A binder for this site on a bacterial metal-sensing transcriptional repressor had to cover a helical strip of leucine, isoleucine, valine and methionine while accommodating the charged side chains along its edges.

Target sequence: MVQCCCKHKNIERSESEKKDLITRLNRVEGQIRGIKKMVEENIYCNDILIQTSAATAALNAFNRELLKQHLSSCVKEELEKGNDEVIAELVKTLEKMMK

Starting binder sequence: GGEPPEMSREEVEEIVERLREELRRKLAKHGLEAPESVVEALRRMLLHNKEWLKRQRGATEADAEKALEEYLDMIYVLINVFVEAMAARAAAAQ

Modelled complex:
Amino acid sequence: MVQCCCKHKNIERSESEKKDLITRLNRVEGQIRGIKKMVEENIYCNDILIQTSAATAALNAFNRELLKQHLSSCVKEELEKGNDEVIAELVKTLEKMMK
Amino acid sequence: GGEPPEMSREEVEEIVERLREELRRKLAKHGLEAPESVVEALRRMLLHNKEWLKRQRGATEADAEKALEEYLDMIYVLINVFVEAMAARAAAAQ
Repeated sequence: MVQCCCKHKNIERSESEKKDLITRLNRVEGQIRGIKKMVEENIYCNDILIQTSAATAALNAFNRELLKQHLSSCVKEELEKGNDEVIAELVKTLEKMMK
Repeated sequence: GGEPPEMSREEVEEIVERLREELRRKLAKHGLEAPESVVEALRRMLLHNKEWLKRQRGATEADAEKALEEYLDMIYVLINVFVEAMAARAAAAQ
């Protein structure tokens, strides 16, 4: 649902947009690696759950940044063309992401 | 201990009214009125955030405030994008 404007190809992102998104994902990857290590070391369950919640929050932050970029590009373009149904589609996407 | 922190219905409607006024003010600069369909979309987004926050176990008042702030930041981006698009459409239609 994040690529509503794509035709036959992947959406084009600027190098700075791509770098920011990848940096956020690299942080989540590191958090997952830390959680795996805690499981291996038999760390207390509640401590692992707290770290899992932190990783979830970081991934949610990534989702919000991706949506902000989507708003400023594809959604803006569709609204300028008069395709107002993109707002309803956006609301549905947000509802799915926050379940 | 009571219930987890959450926005009351009254708080949601206060925020919706503030967002409506912001949208109305920005659109008025271009001779446009705020469509009720957009205001309804904003209300749905805030009501969904309220329901999402209720499901967050162990959330403190500070956690709820931060979550709302982050969500509102995204809503304000949407408002600005909408105003820019509507202004562009109105100018093209002249």

The 94-residue minibinder met the target through its second and third helices. All structures and binding effects here were computed, not measured, and may be mistaken. Each mutant was built on and compared with the template, the best design up to that point. Residues belong to the binder unless assigned to the target.

Mutant 1 had glutamate in place of Ala88, which grazed target Glu80, and tryptophan in place of Arg89. On the target, that arginine hydrogen-bonded to the Leu79 backbone, touched Glu80 and Gly82, and formed a salt bridge with Asp84. The substitutions were predicted to render the binder far less potent. No reliable pose emerged, so poor accommodation of the bulky ring was only a guess.

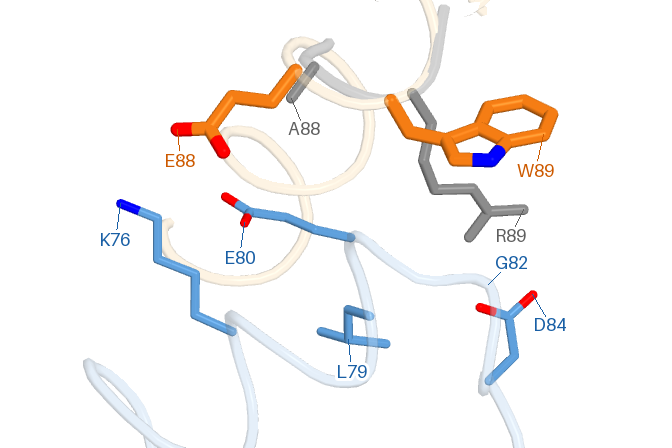
Tryptophan in place of Arg89 and glutamate in place of Ala88, overlaid on the template's pose, with old side chains gray, new ones orange, and target residues including Leu79, Glu80 and Asp84 blue. Dashes in these pictures mark polar contacts in a single prediction; some don't hold up in repeat predictions, and the text doesn't count them.

Mutant 2 put glutamine in place of both Arg44 and Arg55, and phenylalanine in place of Arg89. Arg44 had brushed target Val91, and Arg55 target Met98 and Lys99. This variant was a far worse predicted binder than the template. Its placement was uncertain, although phenylalanine could not have supplied Arg89's side-chain hydrogen bond.

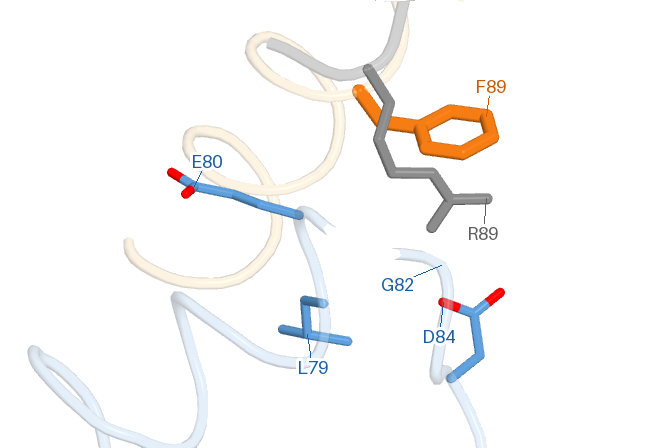
Phenylalanine in place of Arg89, overlaid on the template's pose near target Leu79, Glu80 and Asp84.

Mutant 3 carried phenylalanine in place of both Leu46, which had no stable target contact, and Met74, which rested on target Leu67. For predicted binding, the pair was harmful. Without a dependable pose, contacts could not explain why.

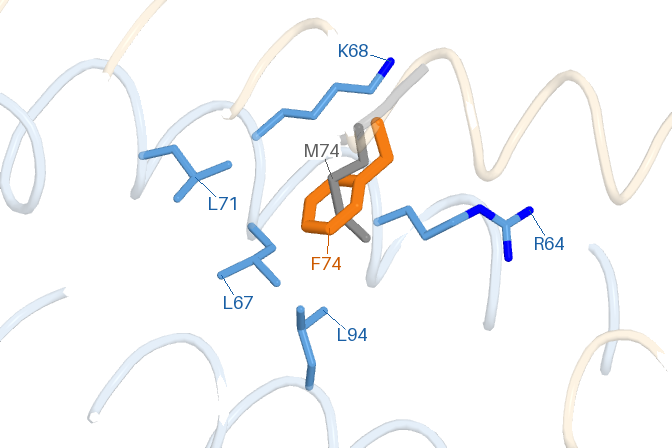
Phenylalanine in place of Met74, near target Arg64, Leu67 and Lys68.

Mutant 4 had tryptophan in place of Arg44, at the edge of target Val91, and glutamine in place of Met45, which lay against target Val91 and Leu94. These rendered the binder much less potent in the prediction. The geometry was unresolved, but a polar amide may have suited that hydrophobic patch poorly.

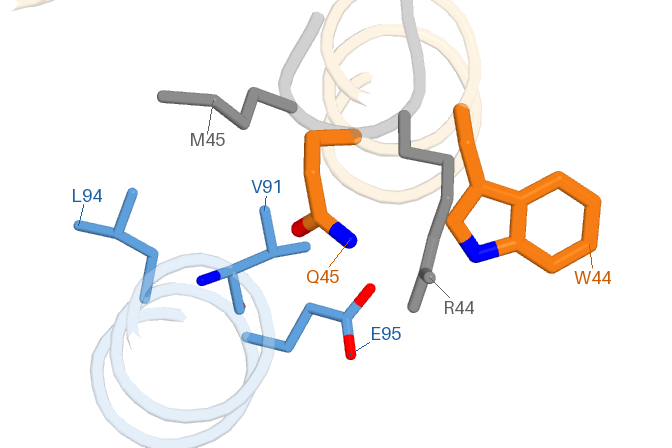
Glutamine in place of Met45 and tryptophan in place of Arg44, overlaid on the template's pose near target Val91 and Leu94.

Mutant 5 put methionine in place of Val77, which touched target Leu71, and glutamine in place of Phe82, which covered target Leu79 and Ile87. It was modelled as a much worse binder than the template. No trustworthy pose resulted; losing the aromatic cover was one possible cause.

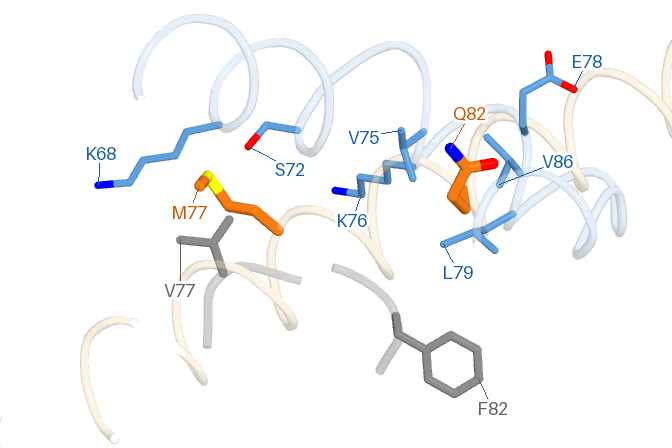
Glutamine in place of Phe82 and methionine in place of Val77, overlaid on the template's pose near target Lys68, Lys76 and Leu79.

Mutant 6 had only isoleucine in place of His48, a second-helix residue lying against target Glu95 and Met98. For predicted binding, this was beneficial, and the mutant became the template. Ile48 kept those contacts and also reached target Leu94, suggesting that a branched hydrocarbon matched this patch better than a polar imidazole.

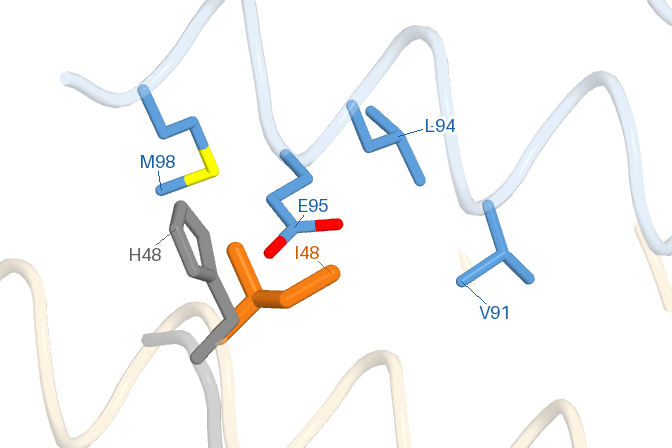
Isoleucine in place of His48, near target Leu94, Glu95 and Met98.

Mutant 7 combined glutamate in place of Arg44, isoleucine in place of Met74 and tyrosine in place of Phe82. In the template, Arg44 touched target Val91, Met74 target Leu67 and Leu94, and Phe82 target Leu79 and Ile87. The set was predicted to render the binder more potent, and all three were carried forward. Glu44 and Tyr82 kept the same partners, Ile74 lay against target Arg64, Leu67 and Lys68, and Met86 now reached target Leu79. The third helix may have seated better, but no single substitution could be credited.

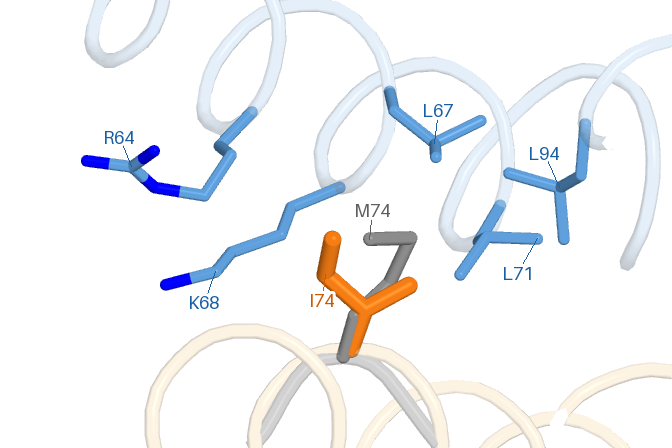
Isoleucine in place of Met74, near target Arg64, Leu67, Lys68 and Leu94.

Mutant 8 had phenylalanine in place of both Glu44, beside target Val91, and Met86, against target Leu79. It was a worse predicted binder than the template. Phe44 still met target Val91 and Arg89 gained target Gly82, but Phe86 found no lasting partner. Flexible methionine perhaps reached where a rigid ring could not.

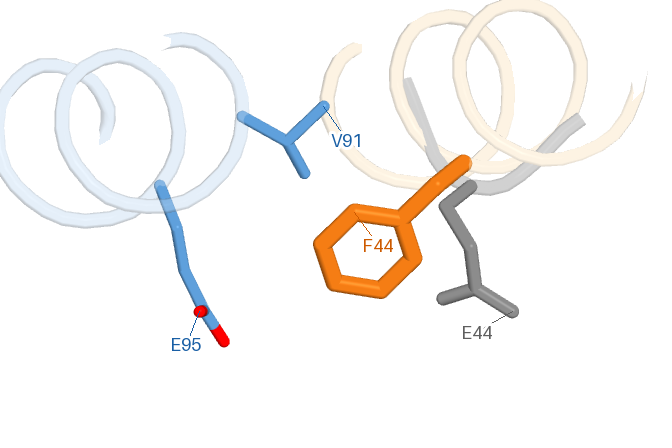
Phenylalanine in place of Glu44, near target Val91 and Glu95.

Mutant 9 carried only tyrosine in place of Ala85, which sat against target Leu79 and Glu80. For computed binding, this was very harmful. No convincing pose remained, probably because a space suited to a methyl group could not hold a phenol ring.

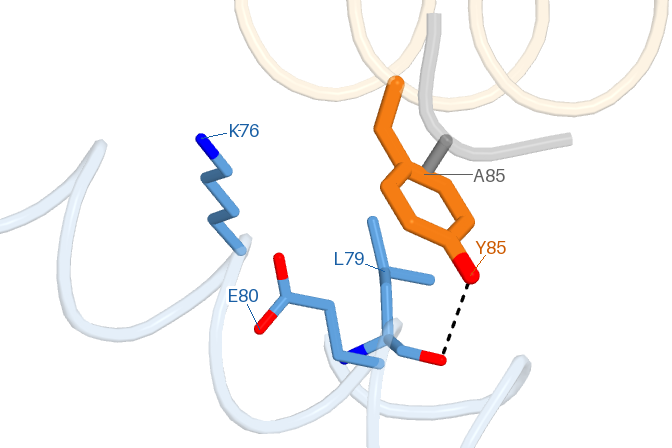
Tyrosine in place of Ala85, near target Lys76, Leu79 and Glu80.

Mutant 10 had lysine in place of Trp52, phenylalanine in place of Val77 and alanine in place of Arg89. Trp52 had touched target Met98, Val77 target Lys68 and Leu71, and Arg89 target Leu79, Glu80 and Asp84. The changes were predicted to render the binder less potent. Lys52 and Phe77 retained those partners and Val38 gained target Ile87, but Ala89 merely grazed target Glu80. Losing the polar interactions at position 89 may have contributed, alongside altered packing elsewhere.

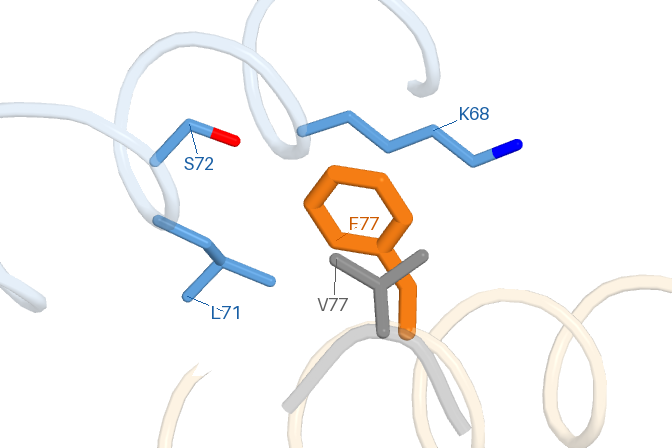
Phenylalanine in place of Val77, near target Lys68, Leu71 and Ser72.

Mutant 11 put phenylalanine in place of Ile48, serine in place of Arg55 and leucine in place of Glu70. Ile48 had covered target Leu94, Glu95 and Met98, Arg55 had hydrogen-bonded to the backbone of target Met98, and Glu70 had formed a salt bridge with target Arg64. The variant was computed to be a far worse binder than the template. Phe48 touched target Val91 and Glu95 but lost its other partners, Ser55 lost steady contact, and Leu70 met target Arg64 without pairing its charge. These losses plausibly outweighed a contact gained between Arg89 and target Gly82.

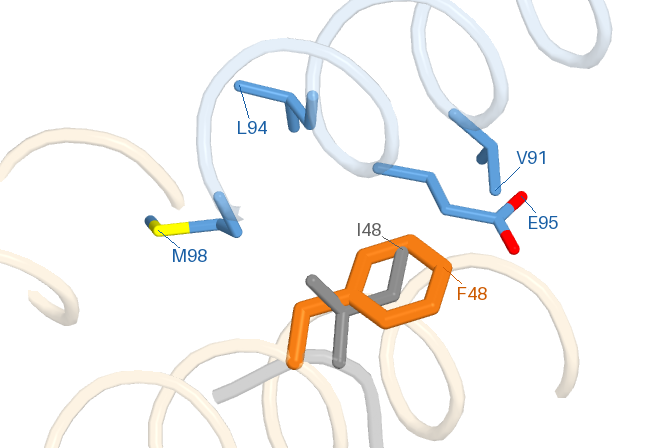
Phenylalanine in place of Ile48, near target Val91, Leu94, Glu95 and Met98.

Mutant 12 had leucine in place of Ala41, tyrosine in place of Glu70 and tryptophan in place of Met86. Ala41 had skimmed target Ile87 and Val91, while the others engaged target Arg64 and Leu79, respectively. For modelled binding, the combination was severely harmful. Leu41 met target Ile87 and Ala88, Ile48 gained target Val91, and Arg89 gained target Gly82. However, Tyr70 touched target Arg64 without a salt bridge and Trp86 had no stable partner, losses that the added packing apparently could not offset.

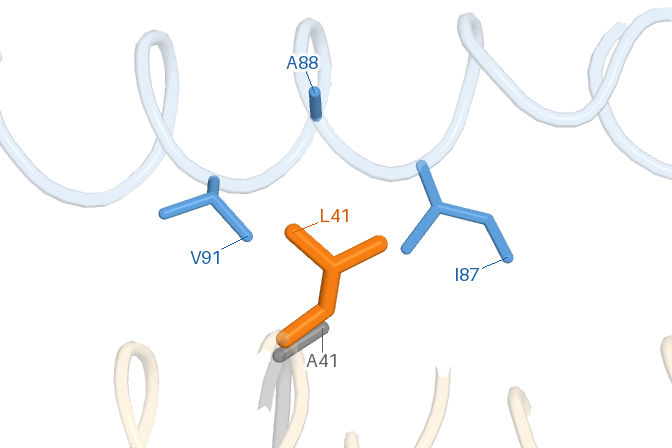
Leucine in place of Ala41, near target Ile87, Ala88 and Val91.

Mutant 13 carried serine in place of Ile48, leucine in place of Trp52 and histidine in place of Arg89. Ile48 and Trp52 had shared target Met98, while Arg89 held target Leu79, Glu80 and Asp84. The substitutions rendered the binder far less potent in the calculation. Its pose was unsettled, though smaller side chains may have left target Met98 poorly covered.

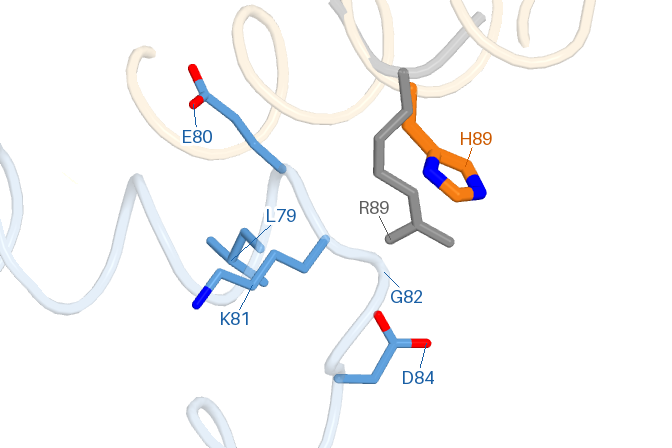
Histidine in place of Arg89, near target Leu79, Glu80 and Asp84.

Mutant 14 had leucine in place of Met45, tyrosine in place of Ala85 and asparagine in place of Ala88. Met45 had touched target Leu94, Ala85 target Leu79 and Glu80, and Ala88, faintly, target Glu80. It was a far worse predicted binder than the template. It could not be placed reliably; Tyr85, damaging on its own, was the likeliest cause.

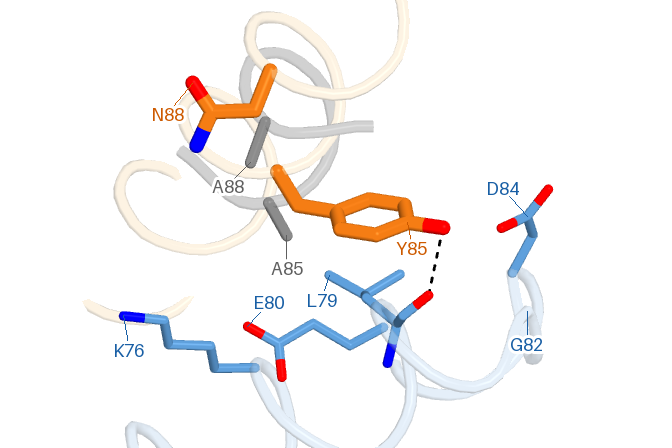
Tyrosine in place of Ala85 and asparagine in place of Ala88, near target Leu79 and Glu80.

Mutant 15 put isoleucine in place of Asn49, which scarcely reached target Met98, and phenylalanine in place of Leu78, which rested on target Leu71 and Leu90. For predicted binding, the pair was beneficial, and both entered the template. Ile49 settled against target Met98, Phe78 added target Ile87 to the leucine's partners, and Tyr71 gained target Arg64. Fuller hydrophobic coverage was the likely reason, though the two contributions were not separated.

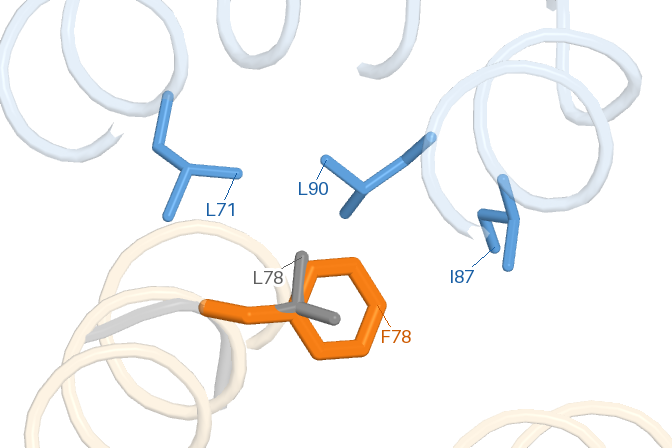
Phenylalanine in place of Leu78, near target Leu71, Ile87 and Leu90.

Mutant 16 had valine in place of Ile49, which lay against target Met98. This was predicted to render the binder neither more nor less potent, and the template stayed. Val49 kept the contact, although Val77 lost target Lys68. The shorter branched side chain apparently sufficed.

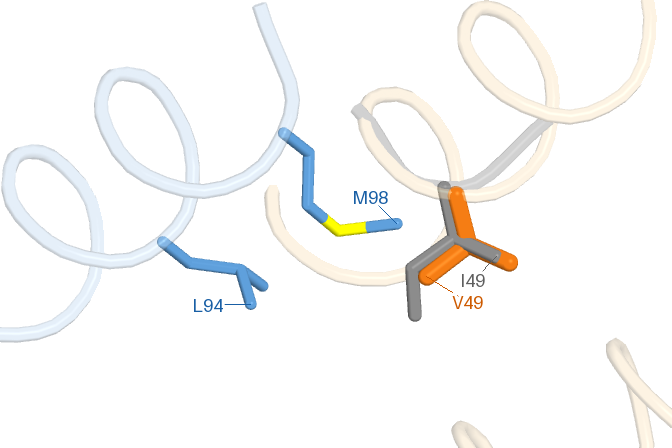
Valine in place of Ile49, near target Leu94 and Met98.

Mutant 17 carried asparagine in place of Arg89, whose target partners were the Leu79 backbone, Glu80, Gly82 and Asp84. It was predicted to be about as good a binder as the template, which was retained. Asn89 lacked the salt bridge but hydrogen-bonded to the backbones of target Leu79 and Glu80, suggesting that backbone bonding could serve here without a positive charge.

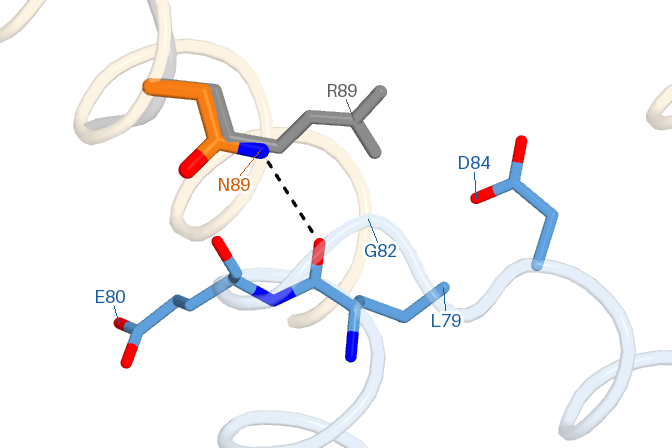
Asparagine in place of Arg89, near target Leu79, Glu80 and Asp84.

The best design overall was mutant 15, with a confidently modelled interface and far better predicted binding than the start. It carried Glu44, Ile48, Ile49, Ile74, Phe78 and Tyr82.

Final sequence: GGEPPEMSREEVEEIVERLREELRRKLAKHGLEAPESVVEALREMLLIIKEWLKRQRGATEADAEKALEEYLDIIYVFINVYVEAMAARAAAAQ

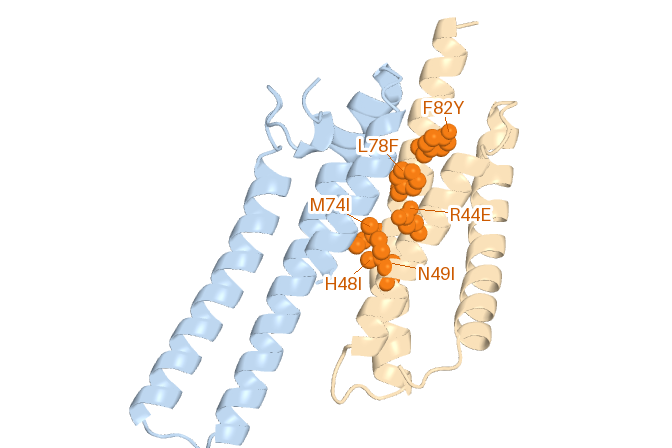
The whole final complex, with the target pale blue, the binder pale orange, and side chains differing from the start as orange spheres.

The predictions favored a closely fitted hydrophobic center. On the second helix, this meant Met45 against target Leu90, Val91 and Leu94, with Ile48, isoleucine or valine at 49, and Trp52 around target Met98. On the third, aliphatic Ile74, Val77 and Val81 covered target Leu67 and Leu71, while aromatic Phe78 and Tyr82 and flexible Met86 together covered target Leu79, Ile87 and Leu90. Of the gains, only Ile48's was isolated.

At the rim, the favored design paired Glu70, Asp73 and Glu84 with target Arg64, Lys68 and Lys76, respectively, and backbone hydrogen bonds came from Arg55 and either arginine or asparagine at 89. The clearest thing to avoid was a large ring in place of Ala85. Less certainly, since they came in combinations, the predictions also disfavored rings at 48, 74, 86 or 89, glutamine at 45 or 82, and loss of the acid at 70.